Sequence variants of a nanobody against a DUF5615 protein

The target is a DUF5615 domain-containing protein from Mucilaginibacter, and the chain used here may be just one domain of it.

Target sequence: MKILLDQNISFRVVALLSGLYETIDHVKSLGLTDASDQTIWDYALVNSYTVITFDSDFIDLATLKGTPPKIIWLRFGNSSNLKIANKLLLNADLIRNFITNEDSGIGFLVID

The site is mostly helical. One side runs from R12 through L17 into a loop at S18, G19 and L20. The other extends from S80 to R96, mixing leucines (L82, L89, L90) with polar and charged residues (N81, N86, D93, R96). The binder is a nanobody (VHH) of 121 residues.

Starting sequence: EVQLVESGGGLVQPGGSLRLSCAASGFTPDFYIDGWFRQAPGQEREFVAAISPYGDATDYSDSAEGRFTISRDNAKNTVYLQMNSLKPEDTGVYFCARLEYSPERGGQQVWGQGTQVTVSS

This is the structural model for those sequences.
Amino acid sequence: MKILLDQNISFRVVALLSGLYETIDHVKSLGLTDASDQTIWDYALVNSYTVITFDSDFIDLATLKGTPPKIIWLRFGNSSNLKIANKLLLNADLIRNFITNEDSGIGFLVID
Amino acid sequence: EVQLVESGGGLVQPGGSLRLSCAASGFTPDFYIDGWFRQAPGQEREFVAAISPYGDATDYSDSAEGRFTISRDNAKNTVYLQMNSLKPEDTGVYFCARLEYSPERGGQQVWGQGTQVTVSS
């Protein structure tokens, strides 16, 4: 289980959540900060990441290209790093079940 | 269930310092983040600082950055907030909080009872 946080989420959220998920990374730590959404998509596909983002463009990509990679879309608006971390912590079971469910065909999860 | 008890609040003059403590006891979850929040009269509770279980990651609100330092002593199971260069707008009740996760209990928030900080001449 590998999670990749997009640029619109602070890399400090990775540090706060270290140990909650098996692997959690940020586009900044992977040298993808300036990469296009398509490049990040392809990287996530090849490396088996699930992408967490505020950016609906990844939902558009999921609609066009299907799954994998799986996308988690955060829809609760502008938030502090702790609020983002808290949402991911409180929904940890939902997120883990989404990532590990290979039979559903569902390619994205919305967290409000 | 974990219990959180704050201490160290009080009255201080502008420019002064206080150190808040939060002692944790009881159940230890599989994962947690500890933090400080504050609430002025008539205001919503606002984030101040957060710290990871081993102290290797911290985060601060804009108003706390550069003046406040969150730390922890795991031998004492205690989280601290060192508050320097205090201003009247820092006045409020300071709450220790734990955001915790375990497979048995899921995710939950635990709050202390709060300690009053008053910055006034």

All structures and binding outcomes here are predicted from computer models of the complex, not measured. Numbering is sequential along each chain and follows no antibody scheme. Every change is in the binder, and each variant is built from and compared with the parent sequence, meaning the best design so far.

1. E100N is predicted to be tolerated, with no real gain or loss. This CDR3 position only grazes target L89, whether it holds glutamate or asparagine, which suggests that the negative charge contributes little. The starting design remains the parent sequence.

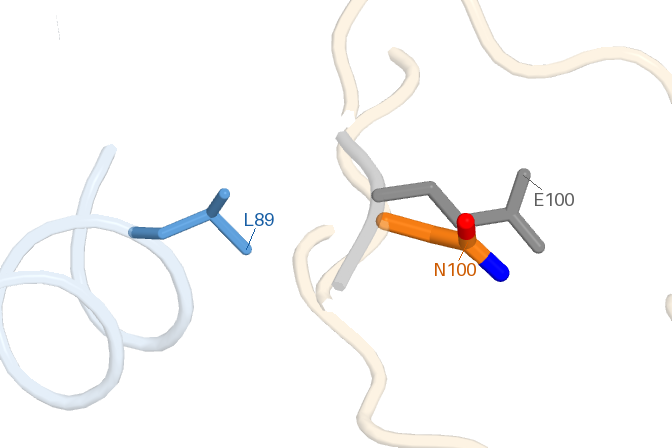
E100N beside target L89, with the old side chain in gray, the new one in orange and the target in blue. In every panel, a dashed line is a polar contact in that particular model; only those that persist from model to model count as bonds in the text.

2. F31W with D59K has a strongly negative predicted effect. In the parent sequence, F31 in CDR1 rests against target L17, G19, L20 and L89, while D59 in CDR2 hydrogen-bonds to target N81. The variant cannot be placed reliably on the target. The larger ring, the charge reversal or both could be responsible, and neither change is kept.

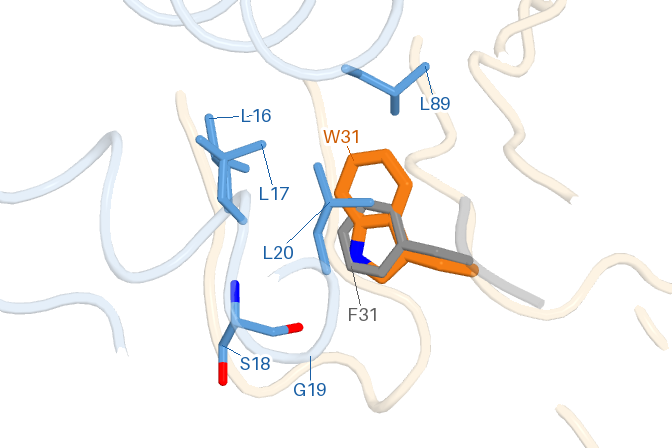
F31W laid onto the earlier design's pose, with target L16 through L20 and L89.

3. The combination of D59N and Q109I underperforms in silico and is dropped. It removes the charge from the binder's hydrogen-bond partner for target N81, and puts a branched hydrophobic residue in CDR3 where glutamine brushes target N86 and L90. Either could weaken a polar interaction, but the modeled binding mode is too uncertain to say.

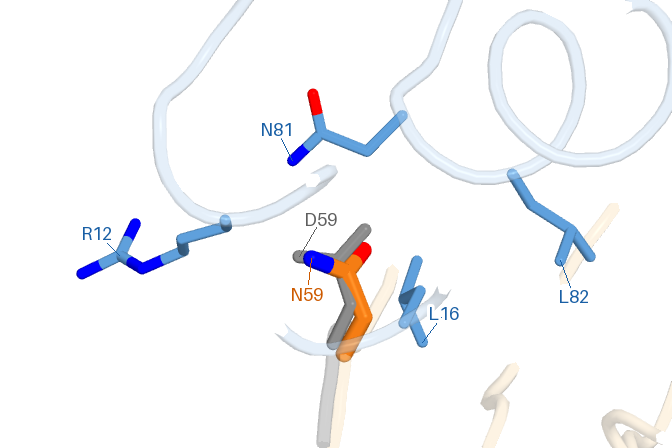
D59N with target R12, L16, N81 and L82.

4. L99M and Q109E, both in CDR3, are together predicted to be advantageous. The flexible methionine retains leucine's contacts with target L82 and N86 and also reaches L89, as binder I33 now does. E109 forms a hydrogen bond to target N86, whose amide is a natural donor for a carboxylate. Both changes plausibly help, though their effects cannot be separated. This variant becomes the parent sequence.

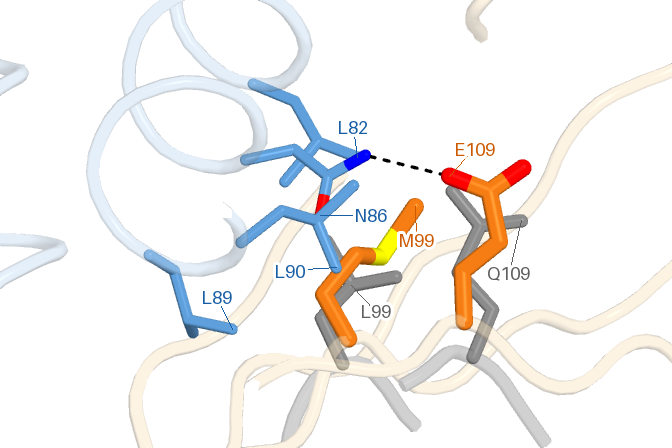
L99M and Q109E with target L82, N86, L89 and L90.

5. S52I plus Y101L is predicted to be highly damaging. In the parent sequence, Y101 in CDR3 lies against target L20, L89, A92, D93 and R96, and hydrogen-bonds to D93 and R96. S52 in CDR2 only skims target A15 and L16. Leucine has neither tyrosine's ring nor its hydroxyl, and isoleucine may crowd position 52. No dependable complex emerges, and the pair is discarded.

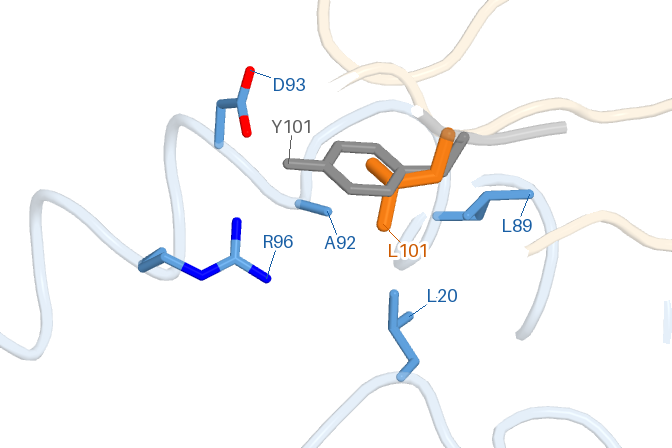
Y101L among target L20, L89, A92, D93 and R96.

6. With Y101F and G107F, the binder underperforms by a wide margin in silico. Phenylalanine preserves the ring at 101 but lacks the hydroxyl for hydrogen bonding to target D93 and R96. At 107, also in CDR3, a bulky ring replaces a glycine lying close to target L89 and L90. The variant's placement is uncertain, and the paired changes mean that the hydroxyl alone cannot be blamed. The parent sequence stays.

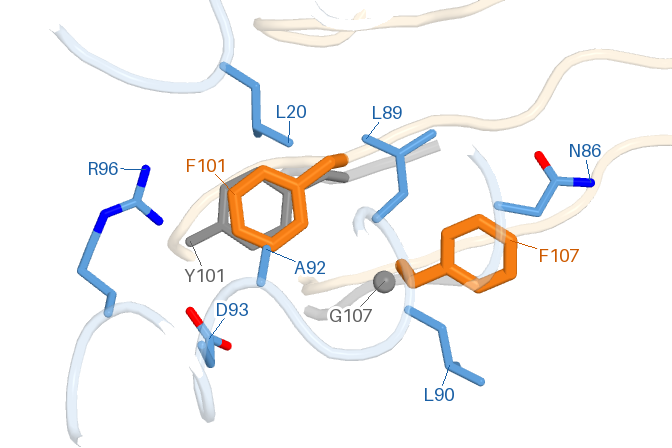
Y101F and G107F with target residues including L20, L89, L90, D93 and R96.

7. The predicted effect of A50W is negative, so alanine stays. Either residue at this CDR2 position contacts target L82, but with tryptophan, binder M99 loses its contact with L82 and binder Y101 loses target L89. The large indole seems to fit only by disturbing the packing elsewhere.

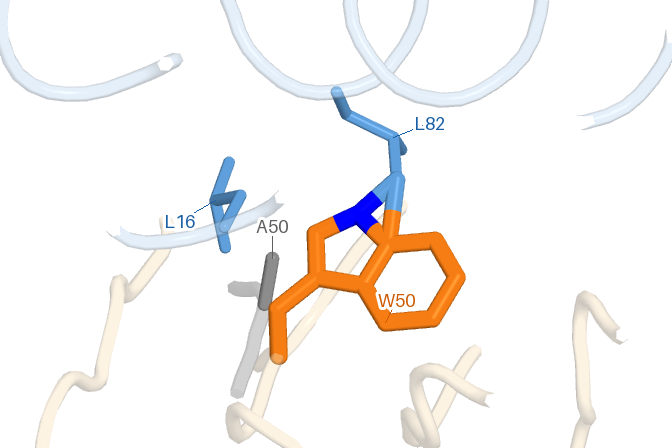
A50W next to target L16 and L82.

8. F31M is predicted to be severely damaging and is not kept. The model gives no trustworthy arrangement for the variant, but this single change does isolate position 31. Methionine is hydrophobic too, so the surface formed by target L17, G19, L20 and L89 probably needs the flat, rigid shape of phenylalanine as well as its nonpolar character.

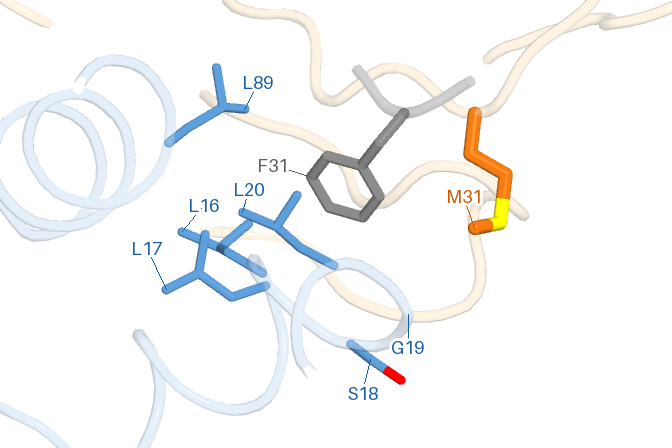
F31M superimposed on the earlier design's pose, with target L16 through L20 and L89.

9. E100L outperforms the parent sequence in silico and is carried forward. Leucine, like glutamate, makes only glancing contact with target L89, and binder I33 loses its own contact with that residue, so the contacts do not explain the gain. Since asparagine makes no difference here, charge removal alone is an unlikely cause. Leucine may instead favor a useful CDR3 conformation.

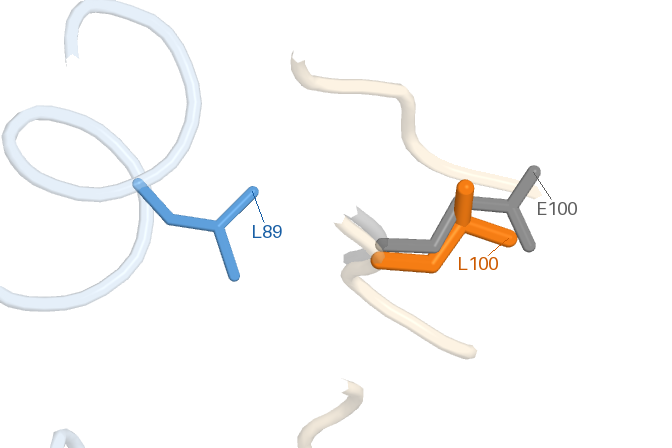
E100L alongside target L89.

10. G35T with S52P falls far behind the parent sequence in silico and is set aside. T35 in CDR1 remains at the fringe of target L82, while P52 settles against target L16. Binder I33 loses target L16 and L82, binder F47 loses target S80, and both I33 and M99 pick up target L89. The added bulk appears to rearrange the interface unfavorably, though either change could be the cause.

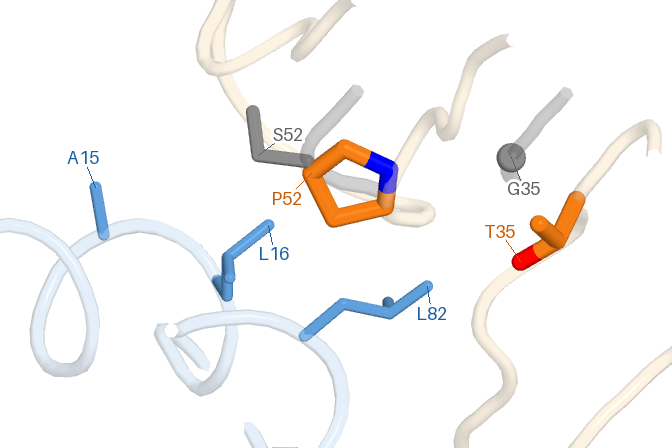
S52P and G35T with target A15, L16 and L82.

11. For S52W, the predicted effect is large and negative. The original serine sits just within reach of target A15 and L16, and the tryptophan variant finds no well-defined binding mode. Light contact need not mean spare room: position 52 may simply be too confined for a big side chain. Serine is retained.

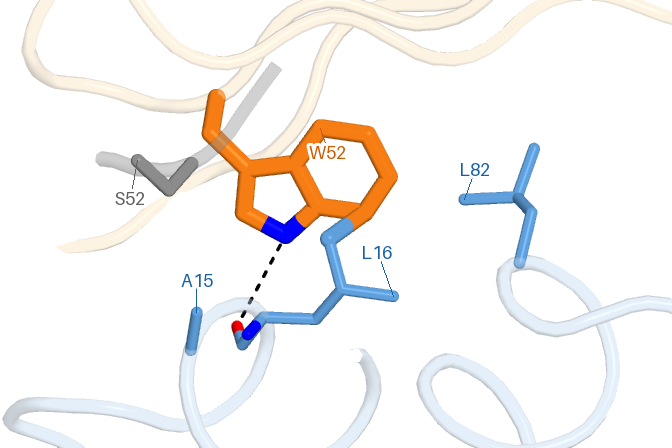
S52W near target A15, L16 and L82.

12. P53G and A57T, both in CDR2, have a positive predicted effect. Proline lightly touches target A15, L16 and S18, whereas glycine has no persistent contact. Threonine keeps alanine's contact with A15 and extends to L16. The gain could come from that extra packing, from greater backbone freedom at 53, or from both. The pair joins the parent sequence.

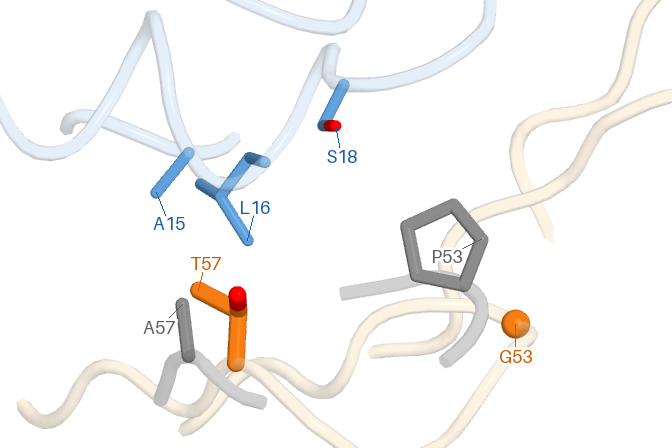
A57T and P53G with target A15, L16 and S18.

13. Y101D underperforms heavily in silico, and tyrosine stays. No reliable complex is obtained, but the chemistry suggests a reason. Aspartate is too short and polar to replace a ring lying on target L20, L89 and A92. Although it might pair with target R96, it would also bring negative charge close to D93.

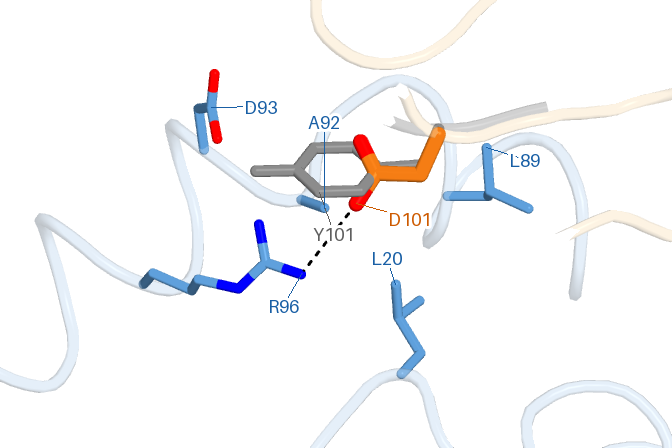
Y101D with target L20, L89, A92, D93 and R96.

14. Y101R together with G106P is predicted to be very damaging. Arginine could in principle pair with target D93, but it may repel R96 and cannot reproduce tyrosine's ring. Proline restricts the CDR3 backbone where glycine just reaches target D93. The variant's geometry is unresolved, so these remain possibilities, and neither change is adopted.

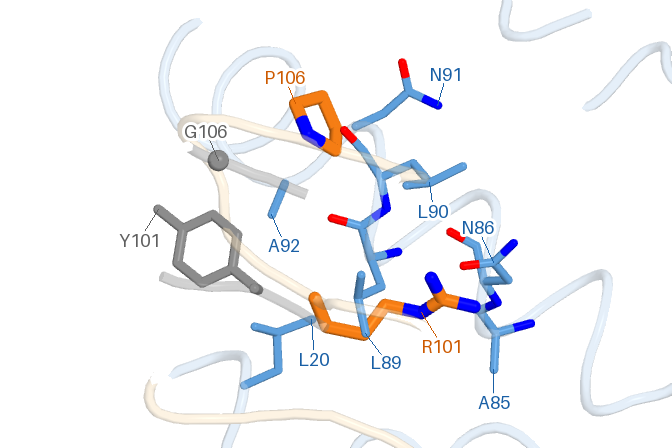
Y101R and G106P laid onto the earlier design's pose, with target residues including L20, N86, L89 and A92.

15. M99Q has a strongly negative predicted effect. In the current parent sequence, methionine contacts target L82 and N86. Glutamine contacts N86 and L89 but gives up L82. Binder E109 also loses its hydrogen bond to N86 and binder D59 its packing against target R12, although I33 gains target L89. A polar amide seems a poor neighbor for L82, which leucine and methionine both cover, and M99 is kept.

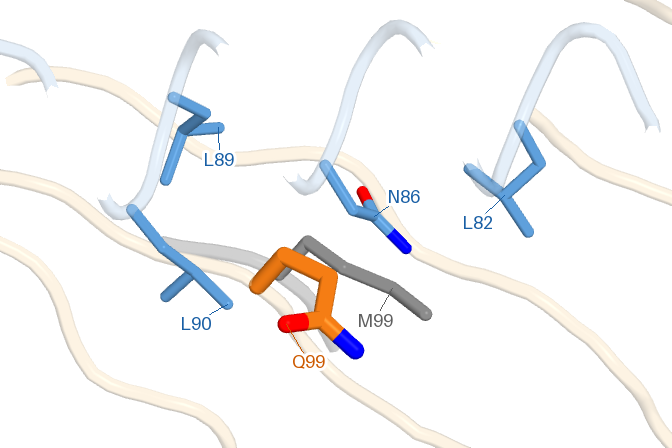
M99Q with target L82, N86, L89 and L90.

16. The variant carrying G35F and G106R greatly underperforms in silico and is discarded. These glycines make only marginal contact, G35 with target L82 and G106 with target D93. Large replacements could cause crowding or distort the backbone, but the model cannot position the binder well enough to show either.

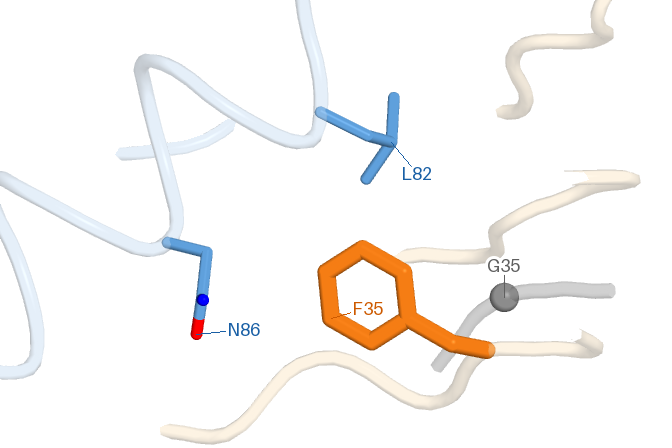
G35F near target L82 and N86.

17. A50G plus Y101S is predicted to do major damage. Both changes shrink an interface residue, removing the methyl group that meets target L82 and the ring that spans target L20 to R96. Serine has a hydroxyl, but probably cannot deliver it as far as tyrosine does. There is no convincing docked arrangement, and the parent sequence stands.

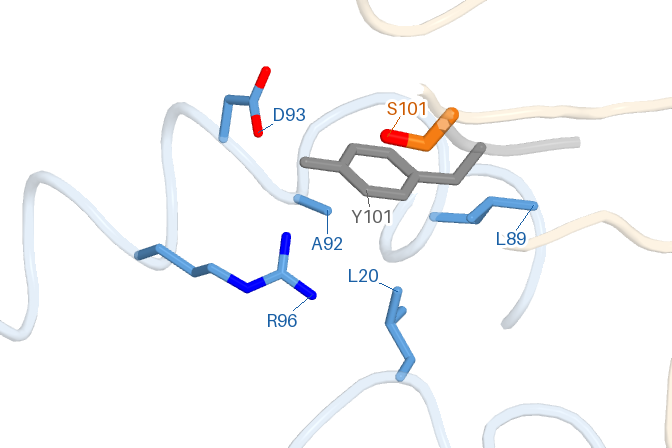
Y101S among target L20, L89, A92, D93 and R96.

18. For F31I with G107S, the predicted effect is sharply negative, and neither is retained. Branched isoleucine replaces the ring against target L17, G19, L20 and L89, while serine adds a side chain near target L89 and L90. The binding mode is uncertain. The result fits the preference for phenylalanine suggested by F31M, though G107S may contribute.

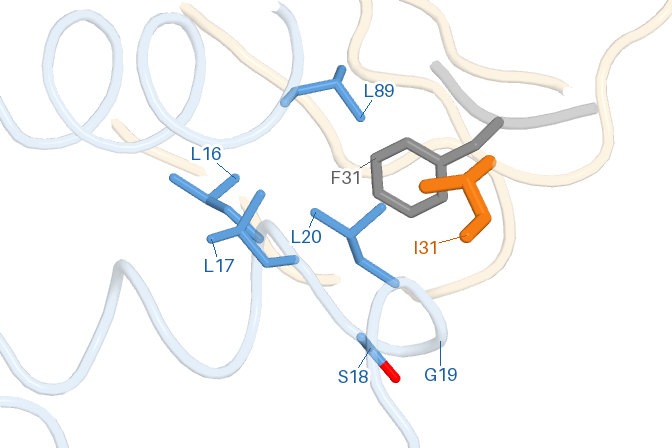
F31I with target L16 through L20 and L89.

19. T57Y with D59N underperforms the parent sequence badly in silico and is dropped. Tyrosine keeps threonine's contact with target A15 but loses L16. In the parent sequence, D59 forms a salt bridge with target R12 and a hydrogen bond to N81, whereas neutral asparagine hardly engages either. Losing the charge is a plausible cause, but D59N is never tested alone.

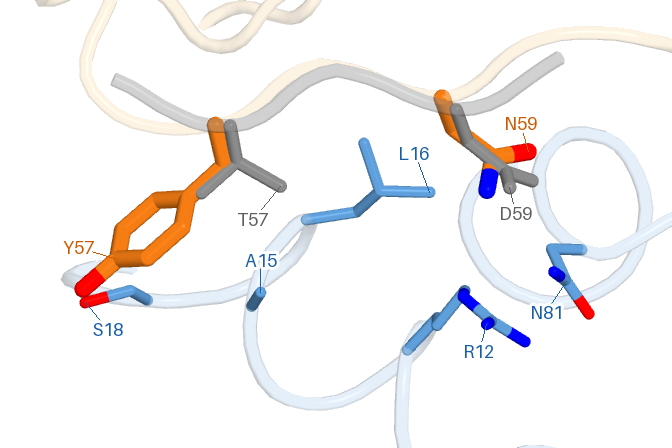
D59N and T57Y with target R12, A15, L16, S18 and N81.

The best design overall is variant 12, which carries P53G, A57T, L99M, E100L and Q109E. It far outperforms the starting design in silico, and its interface is modeled with confidence.

Final sequence: EVQLVESGGGLVQPGGSLRLSCAASGFTPDFYIDGWFRQAPGQEREFVAAISGYGDTTDYSDSAEGRFTISRDNAKNTVYLQMNSLKPEDTGVYFCARMLYSPERGGQEVWGQGTQVTVSS

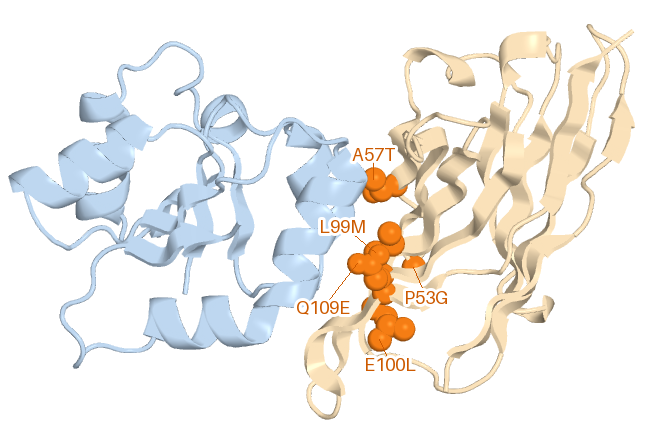
The whole final complex, with the target in pale blue, the binder in pale orange and side chains that differ from the start as orange spheres.

For this target, the predictions favor a binder that covers the exposed leucines and meets the polar residues around them. Phenylalanine at 31 fits against target L17, G19, L20 and L89, and tyrosine at 101 combines ring packing with hydrogen bonds to target D93 and R96. Target L82 is surrounded by binder I33, A50, M99 and the framework residues F37 and F47, with a small side chain preferred at 50 and a nonpolar one at 99.

Around that core, the favored design has acidic residues at 59, facing target R12 and N81, and at 109, facing target N86. Threonine at 57 covers target A15 and L16. The support for E109 comes jointly with M99, and that for T57 jointly with G53, while leucine at 100 is favored on its own despite little direct contact.

The predictions argue against replacing F31 or Y101, putting tryptophan at 50 or 52, or placing a polar amide at 99. On the weaker evidence of paired changes, they also favor keeping the charge at 59 and the glycines at 35, 106 and 107.